User: The target is a bacterial plasmid maintenance system killer protein. What is the site like where this 94-residue minibinder sits?

Target sequence: MVVIIACVIKSFADSETQLLWVTGKSRRNPTPNLRRAALRKLFMIDSAGTLADLQIPPGNRLETLKGNRKGQHSIRINDQFRICFVWQEGNAYAVEITDYH

Starting binder: DENFREAYRRLQELFQEFFESAGETPTPEERARFMQIAREVLQETERELERLKRERGREPTEEEFDAVFRAFLPKYVRALIAIMGRAMEARARQ

Predicted structure:
Amino acid sequence: MVVIIACVIKSFADSETQLLWVTGKSRRNPTPNLRRAALRKLFMIDSAGTLADLQIPPGNRLETLKGNRKGQHSIRINDQFRICFVWQEGNAYAVEITDYH
Amino acid sequence: DENFREAYRRLQELFQEFFESAGETPTPEERARFMQIAREVLQETERELERLKRERGREPTEEEFDAVFRAFLPKYVRALIAIMGRAMEARARQ
Repeated sequence: MVVIIACVIKSFADSETQLLWVTGKSRRNPTPNLRRAALRKLFMIDSAGTLADLQIPPGNRLETLKGNRKGQHSIRINDQFRICFVWQEGNAYAVEITDYH
Repeated sequence: DENFREAYRRLQELFQEFFESAGETPTPEERARFMQIAREVLQETERELERLKRERGREPTEEEFDAVFRAFLPKYVRALIAIMGRAMEARARQ
């Protein structure tokens, strides 16, 4: 076994997000640029020491969600997609790339 | 090596994302610190890959390279957060 990759991300809410994280591939992302952007944001989540770290860079637009996603946070990938997650005791759970619209 | 060139490109993209999303241009000092930290991450990656090569008696695969590189990425990302935080403070005083 080589090095364990994910230190902060402990679980995913869907198999496509997990597939992207584990393999770098995705059926939903038609361009390499979109896949790379999503992976960069996932790396930021996996590297955060605190939730507040994710306010940087400011383009993440870190947000606490409401309604049916109460208890979750999100950071922006682009105008169409965000990453939603639960933050508990320094770890990220139920990580999911979601469409804004 | 192609793997190391791709790894460096990924580090550069992270650096660019941090400054571009803030609408900032890095100073020469900020860029120099990025280059130093990026070199450290790549050196750590190289040392670990050499250890794996000795342990396994073969060249690391592309997948093994990626796993090792990704294990050192958090150090780089946390340093970028610190660099950007200082940059935002410094620019706010201007």

Model: The site is mostly helical, with adjoining loops. It mixes basic target residues, Arg36, Arg40 and Lys41, with nonpolar ones such as Phe43, Met44 and Ile56. The binder faces it mainly with helices 1 and 3. All structures and outcomes here are computed predictions, not laboratory measurements.

User: What does Arg10Phe do in binder helix 1?

Model: Arg10 only grazes target Phe43. With the substitution, the modelled interaction gets stronger, and this variant becomes the working design. Phe10 lies against target Leu39, Arg40 and Phe43. A ring probably suits these hydrocarbon surfaces better than a positive charge beside an arginine does.

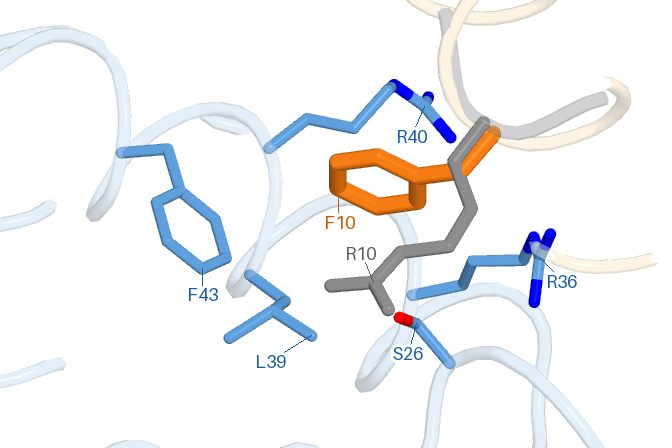
Arg10Phe, with the old side chain gray, the new one orange and target residues, including Leu39, Arg40 and Phe43, blue. The close-ups each come from a single predicted structure, whose polar contacts are dashed; the description keeps to bonds found in a majority of the models.

User: What about Arg70Met in helix 3?

Model: Arg70 hydrogen-bonds to the backbone of target Trp21 and rests on Phe43. The modelled interaction becomes much weaker, so arginine stays. Methionine still reaches Phe43, but its side chain cannot donate a hydrogen bond, which likely explains the loss.

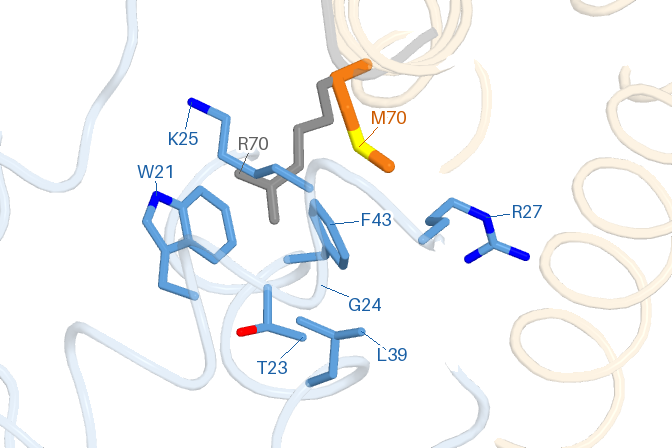
Arg70Met near target Trp21, Leu39 and Phe43.

User: And Ile81Met, further along that helix?

Model: Ile81 touches target Asp53 and Ile56. Predicted strength is about the same, and isoleucine is retained. Met81 meets target Met44 instead, while binder Arg78 settles against target Ser47, suggesting an even trade of contacts.

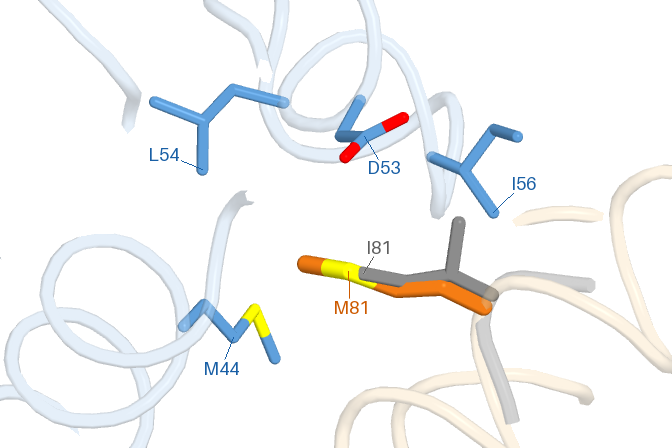
Ile81Met with target Met44, Asp53 and Ile56.

User: How does Thr61Phe + Glu62Ala fare?

Model: Neither Thr61, in a binder loop, nor Glu62, in helix 3, has a lasting target contact here. The modelled interaction is essentially unchanged, and the pair is left out. The new side chains also find no steady partner, so the ring apparently has nothing to cover.

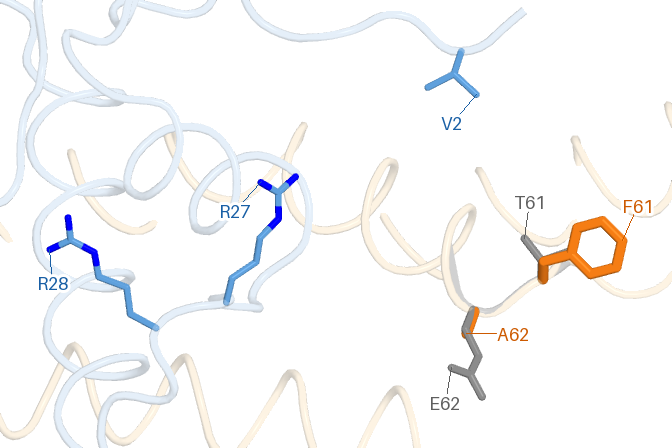
Thr61Phe + Glu62Ala with target Val2, Arg27 and Arg28.

User: What happens with Asp66Phe?

Model: Asp66, in helix 3, makes no consistent contact with the target. This variant strengthens the modelled interaction and becomes the working design. Phe66 spreads across target Val22, Thr23, Gly24, Leu39 and Phe43, probably burying surface that a short, charged side chain leaves unused. Binder Arg70 also gains packing against target Trp21 and a hydrogen bond to the Val22 backbone.

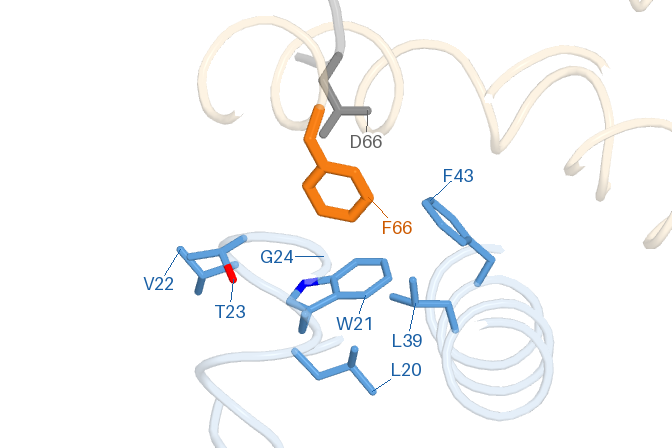
Asp66Phe beside target Val22, Thr23, Gly24, Leu39 and Phe43.

User: Does Glu63Gln change anything?

Model: Glu63, early in helix 3, leans on target Thr23. The modelled interaction holds about level, so glutamate remains. Gln63 only brushes Thr23, which suggests that neither the charge nor this contact contributes much.

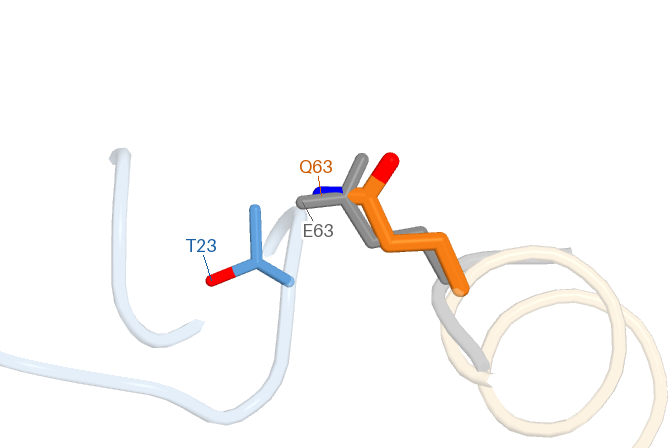
Glu63Gln next to target Thr23.

User: Back in helix 1, what does Glu17Ala do?

Model: Glu17 forms salt bridges with target Arg40 and Lys41 and lies against Met44. The modelled interaction gets much weaker, and the variant is dropped. Alanine touches only Arg40. Lost charge and lost reach could both contribute.

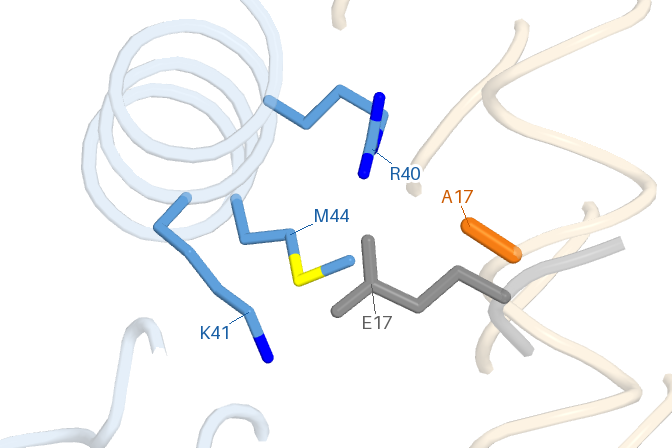
Glu17Ala with target Arg40, Lys41 and Met44.

User: And Glu17Gln, replacing that same salt-bridging glutamate?

Model: Again the modelled interaction is far weaker, so Glu17 stays. Gln17 rests on target Arg40 without the salt bridges or the Met44 contact. Because glutamine is nearly the size of glutamate, the missing negative charge is the likelier cause.

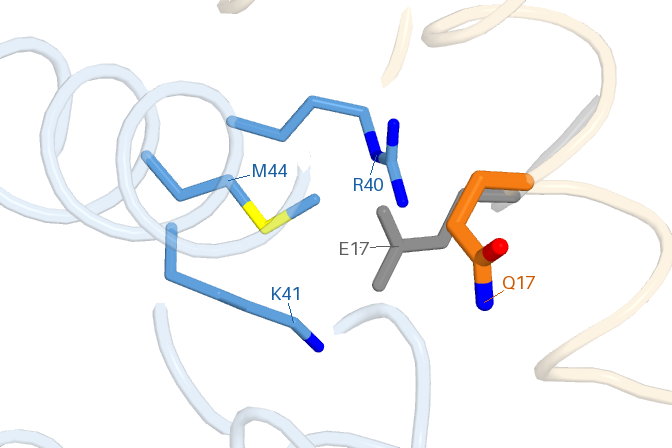
Glu17Gln with target Arg40, Lys41 and Met44.

User: What comes of Arg9Lys + Glu13Pro?

Model: In helix 1, Arg9 sits near the like charge of target Arg36, while Glu13 forms salt bridges with Arg36 and Arg40. Together the substitutions weaken the modelled interaction greatly and are discarded. Lys9 has no stable contact, Pro13 merely touches Arg40, and binder Glu17 loses contact with target Met44. Proline removes the charge pairing and may distort the helix, though this variant does not separate the substitutions.

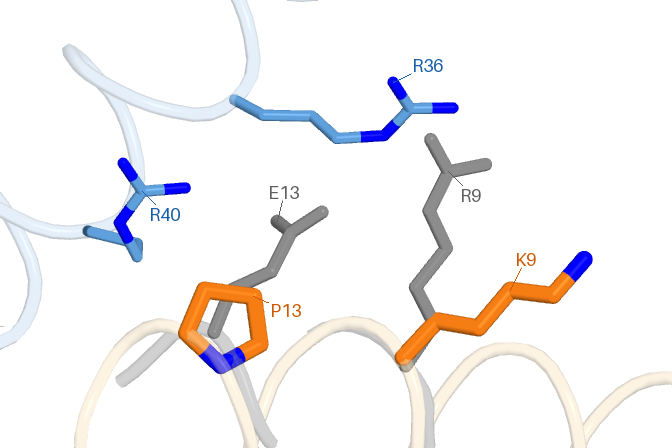
Arg9Lys + Glu13Pro near target Arg36 and Arg40.

User: How does Glu17Met compare with the glutamate that contacts target Arg40, Lys41 and Met44?

Model: The modelled interaction gets weaker, so the working design stands. Met17 lies against Arg40 and Met44 but forms no salt bridges. Keeping the Met44 contact may be why it costs less than alanine or glutamine.

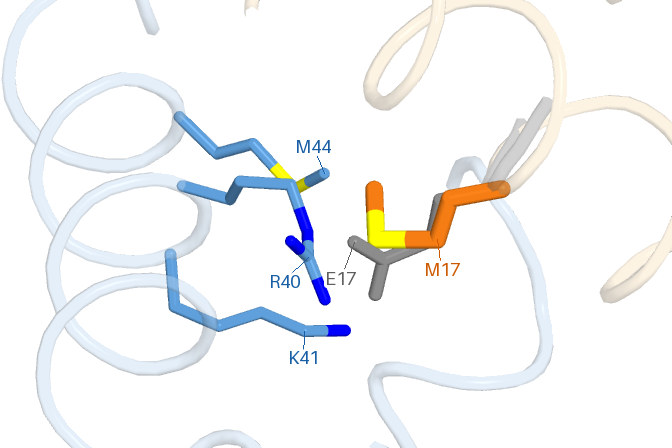
Glu17Met with target Arg40, Lys41 and Met44.

User: What about Met88Arg, late in helix 3?

Model: Met88 rests on target Pro58. There is no clear change in the modelled interaction, and methionine is kept. Arg88 instead lies along target Gln55 and hydrogen-bonds to it, plausibly exchanging one contact for another of similar worth.

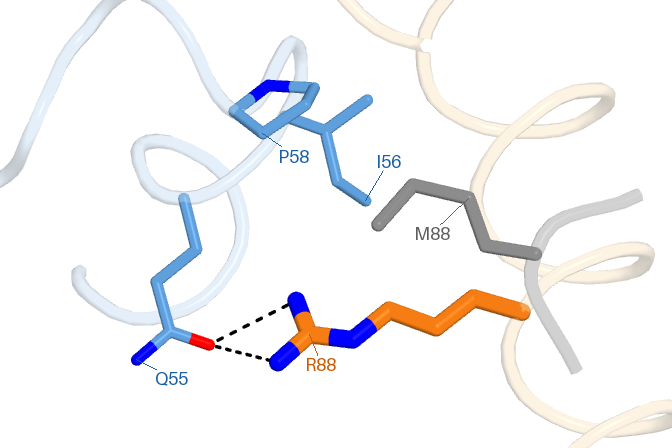
Met88Arg beside target Gln55, Ile56 and Pro58.

User: What does Glu17Gln + Ile81His give?

Model: Glu17 pairs with target Arg40 and Lys41, and Ile81 touches target Asp53 and Ile56. A much weaker modelled interaction results, and neither is adopted. Gln17 hydrogen-bonds to Arg40 and His81 to the Ile56 backbone, while binder Arg78 loses its hold on target Ser47. Glu17Gln alone causes a large loss, so it could account for this one despite the new hydrogen bonds.

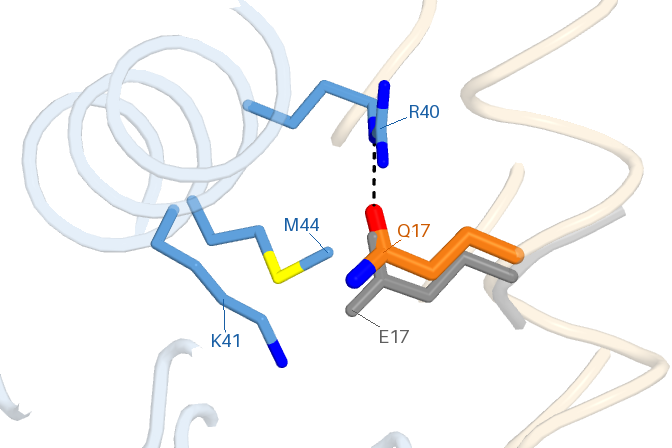
The Glu17Gln substitution of this pair, with target Arg40, Lys41 and Met44.

User: And Leu73Phe + Met88Arg, both in helix 3?

Model: Leu73 sits against target Phe43, and Met88 against Pro58. The pair makes the modelled interaction weaker and is set aside. Phe73 still meets Phe43, Arg88 only skims target Gln55 and Ile56, and binder Glu17, Ser21 and Arg78 lose some packing. Since Met88Arg alone is neutral, the bulkier ring may be shifting the interface, although it is not tested alone.

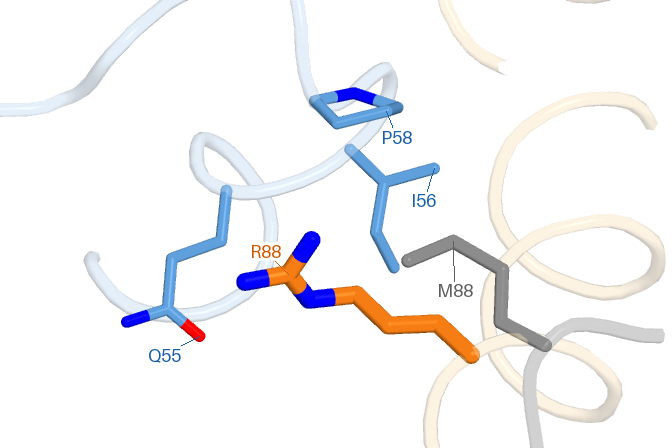
The Met88Arg substitution of this pair, with target Gln55, Ile56 and Pro58.

User: How does Arg70Ile + Phe72Val turn out?

Model: In helix 3, Arg70 hydrogen-bonds to the backbone of target Trp21 and Val22 and lies against Trp21 and Phe43. Phe72 hardly reaches target Ile5. The modelled interaction weakens sharply, so both originals stay. Ile70 keeps only Phe43, Val72 has no steady partner, and binder Phe66 loses target Val22 and Thr23. As with Arg70Met, lost backbone bonding is a likely cause, though Val72 may contribute.

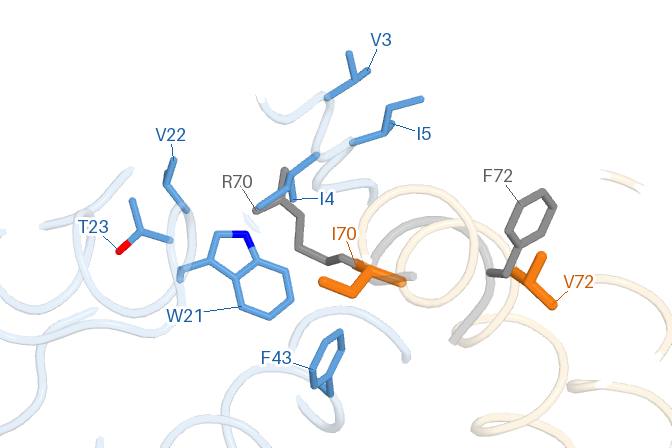
Arg70Ile + Phe72Val with target Ile5, Trp21, Val22 and Phe43.

User: What happens with Arg9Glu + Met84Val?

Model: Arg9 in helix 1 lies close to the positive target Arg36, and Met84 in helix 3 touches target Ile56. The modelled interaction gets stronger, and both substitutions enter the working design. Glu9 makes only glancing contact with Arg36, while Val84 still meets Ile56. Relief of charge repulsion is plausible, but neither substitution can be credited alone.

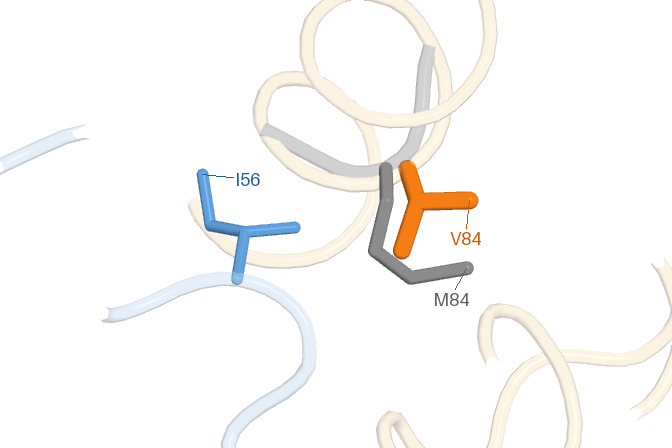
Met84Val beside target Ile56.

User: What does Ile81Phe do?

Model: In the current working design, Ile81 contacts target Asp53. The modelled interaction stays about as strong, so isoleucine remains. Phe81 reaches target Met44, Ser47, Ala48, Asp53 and Ile56. The contacts do not explain why this wider coverage brings no gain.

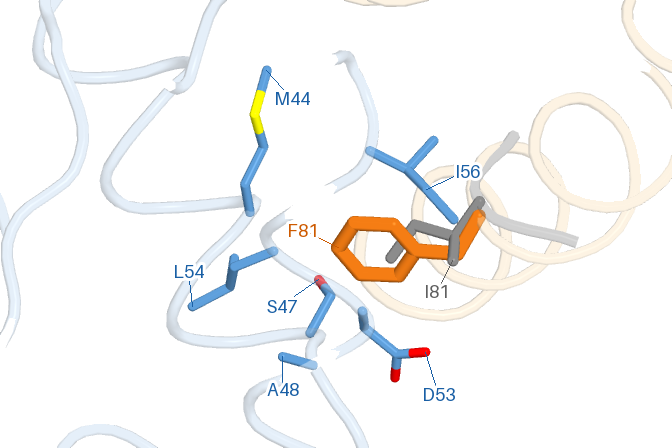
Ile81Phe among target Met44, Ser47, Ala48, Asp53 and Ile56.

User: And Arg78Gln, one helical turn away?

Model: Arg78 lies against target Ser47 and hydrogen-bonds to its backbone. Predicted strength is much the same, and the variant is not carried forward. Gln78 preserves those contacts, so a hydrogen-bond donor seems sufficient without the charge.

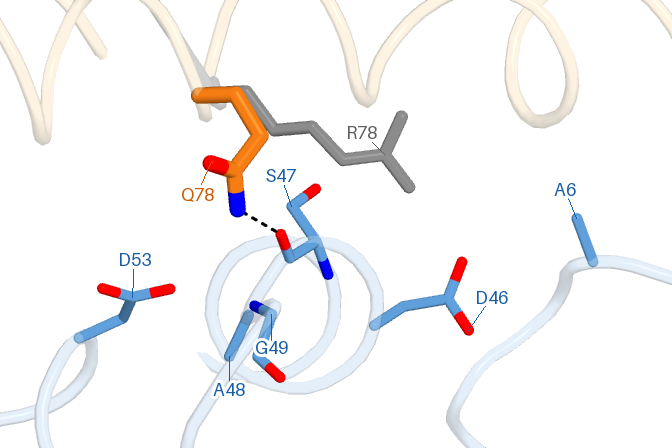
Arg78Gln near target Asp46, Ser47 and Ala48.

User: What about Glu17Trp + Phe66His?

Model: Glu17 bridges to target Arg40 and Lys41, while Phe66 covers target Val22 through Gly24, Leu39 and Phe43. The modelled interaction becomes far weaker, and the pair is rejected. Trp17 touches target Arg40, Lys41, Met44, Pro57 and Gly59 without salt bridges. His66 hydrogen-bonds to the backbone of target Trp21 and Gly24 but loses Val22 and Phe43, and binder Glu13 loses its bridge to Arg40. Lost charge pairing and lost nonpolar contact could both matter.

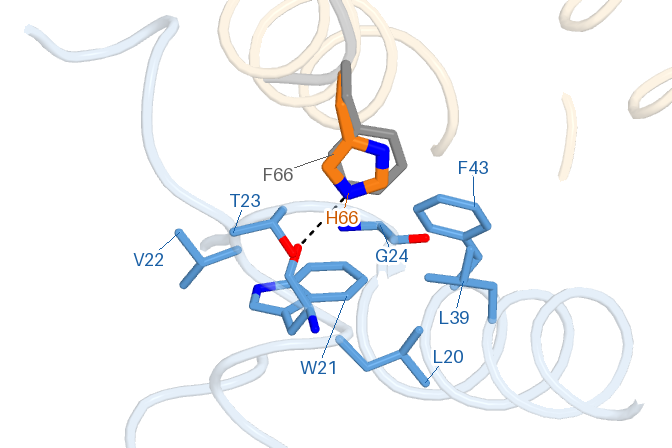
Phe66His with target Trp21, Val22, Thr23, Gly24, Leu39 and Phe43.

User: Which design comes out best overall?

Model: It is the working design carrying Arg9Glu + Arg10Phe + Asp66Phe + Met84Val. Its modelled interaction is much stronger than the starting binder's, and its interface is predicted with confidence.

Final binder: DENFREAYEFLQELFQEFFESAGETPTPEERARFMQIAREVLQETERELERLKRERGREPTEEEFFAVFRAFLPKYVRALIAIVGRAMEARARQ

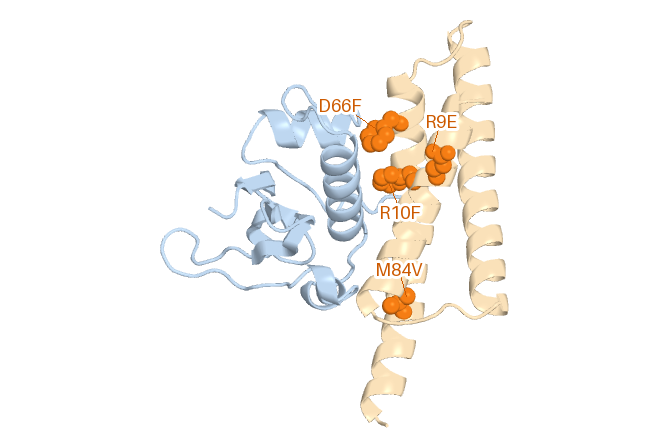
The whole final complex, with the target pale blue, the binder pale orange and the side chains that differ from the start as orange spheres.

User: What does this target want from a binder?

Model: The predictions favor acidic side chains on helix 1 facing target Arg36, Arg40 and Lys41. Binder Glu17 is the clearest case, with Glu13 supported less directly. They also favor phenylalanine at binder positions 10 and 66, around target Leu39 and Phe43, and arginine at 70 to hydrogen-bond with the backbone of target Trp21 and Val22. Glu9 and Val84 are favored as a pair.

Other binder positions look more tolerant: 63 and 78 accept glutamine, 81 accepts methionine or phenylalanine, and 88 accepts arginine on its own, all without predicted gain. The predictions argue against neutral residues at 17, even ones that touch more surface, and against nonpolar residues at 70. On the less certain evidence of paired substitutions, they also discourage proline at 13, histidine at 66 and phenylalanine at 73.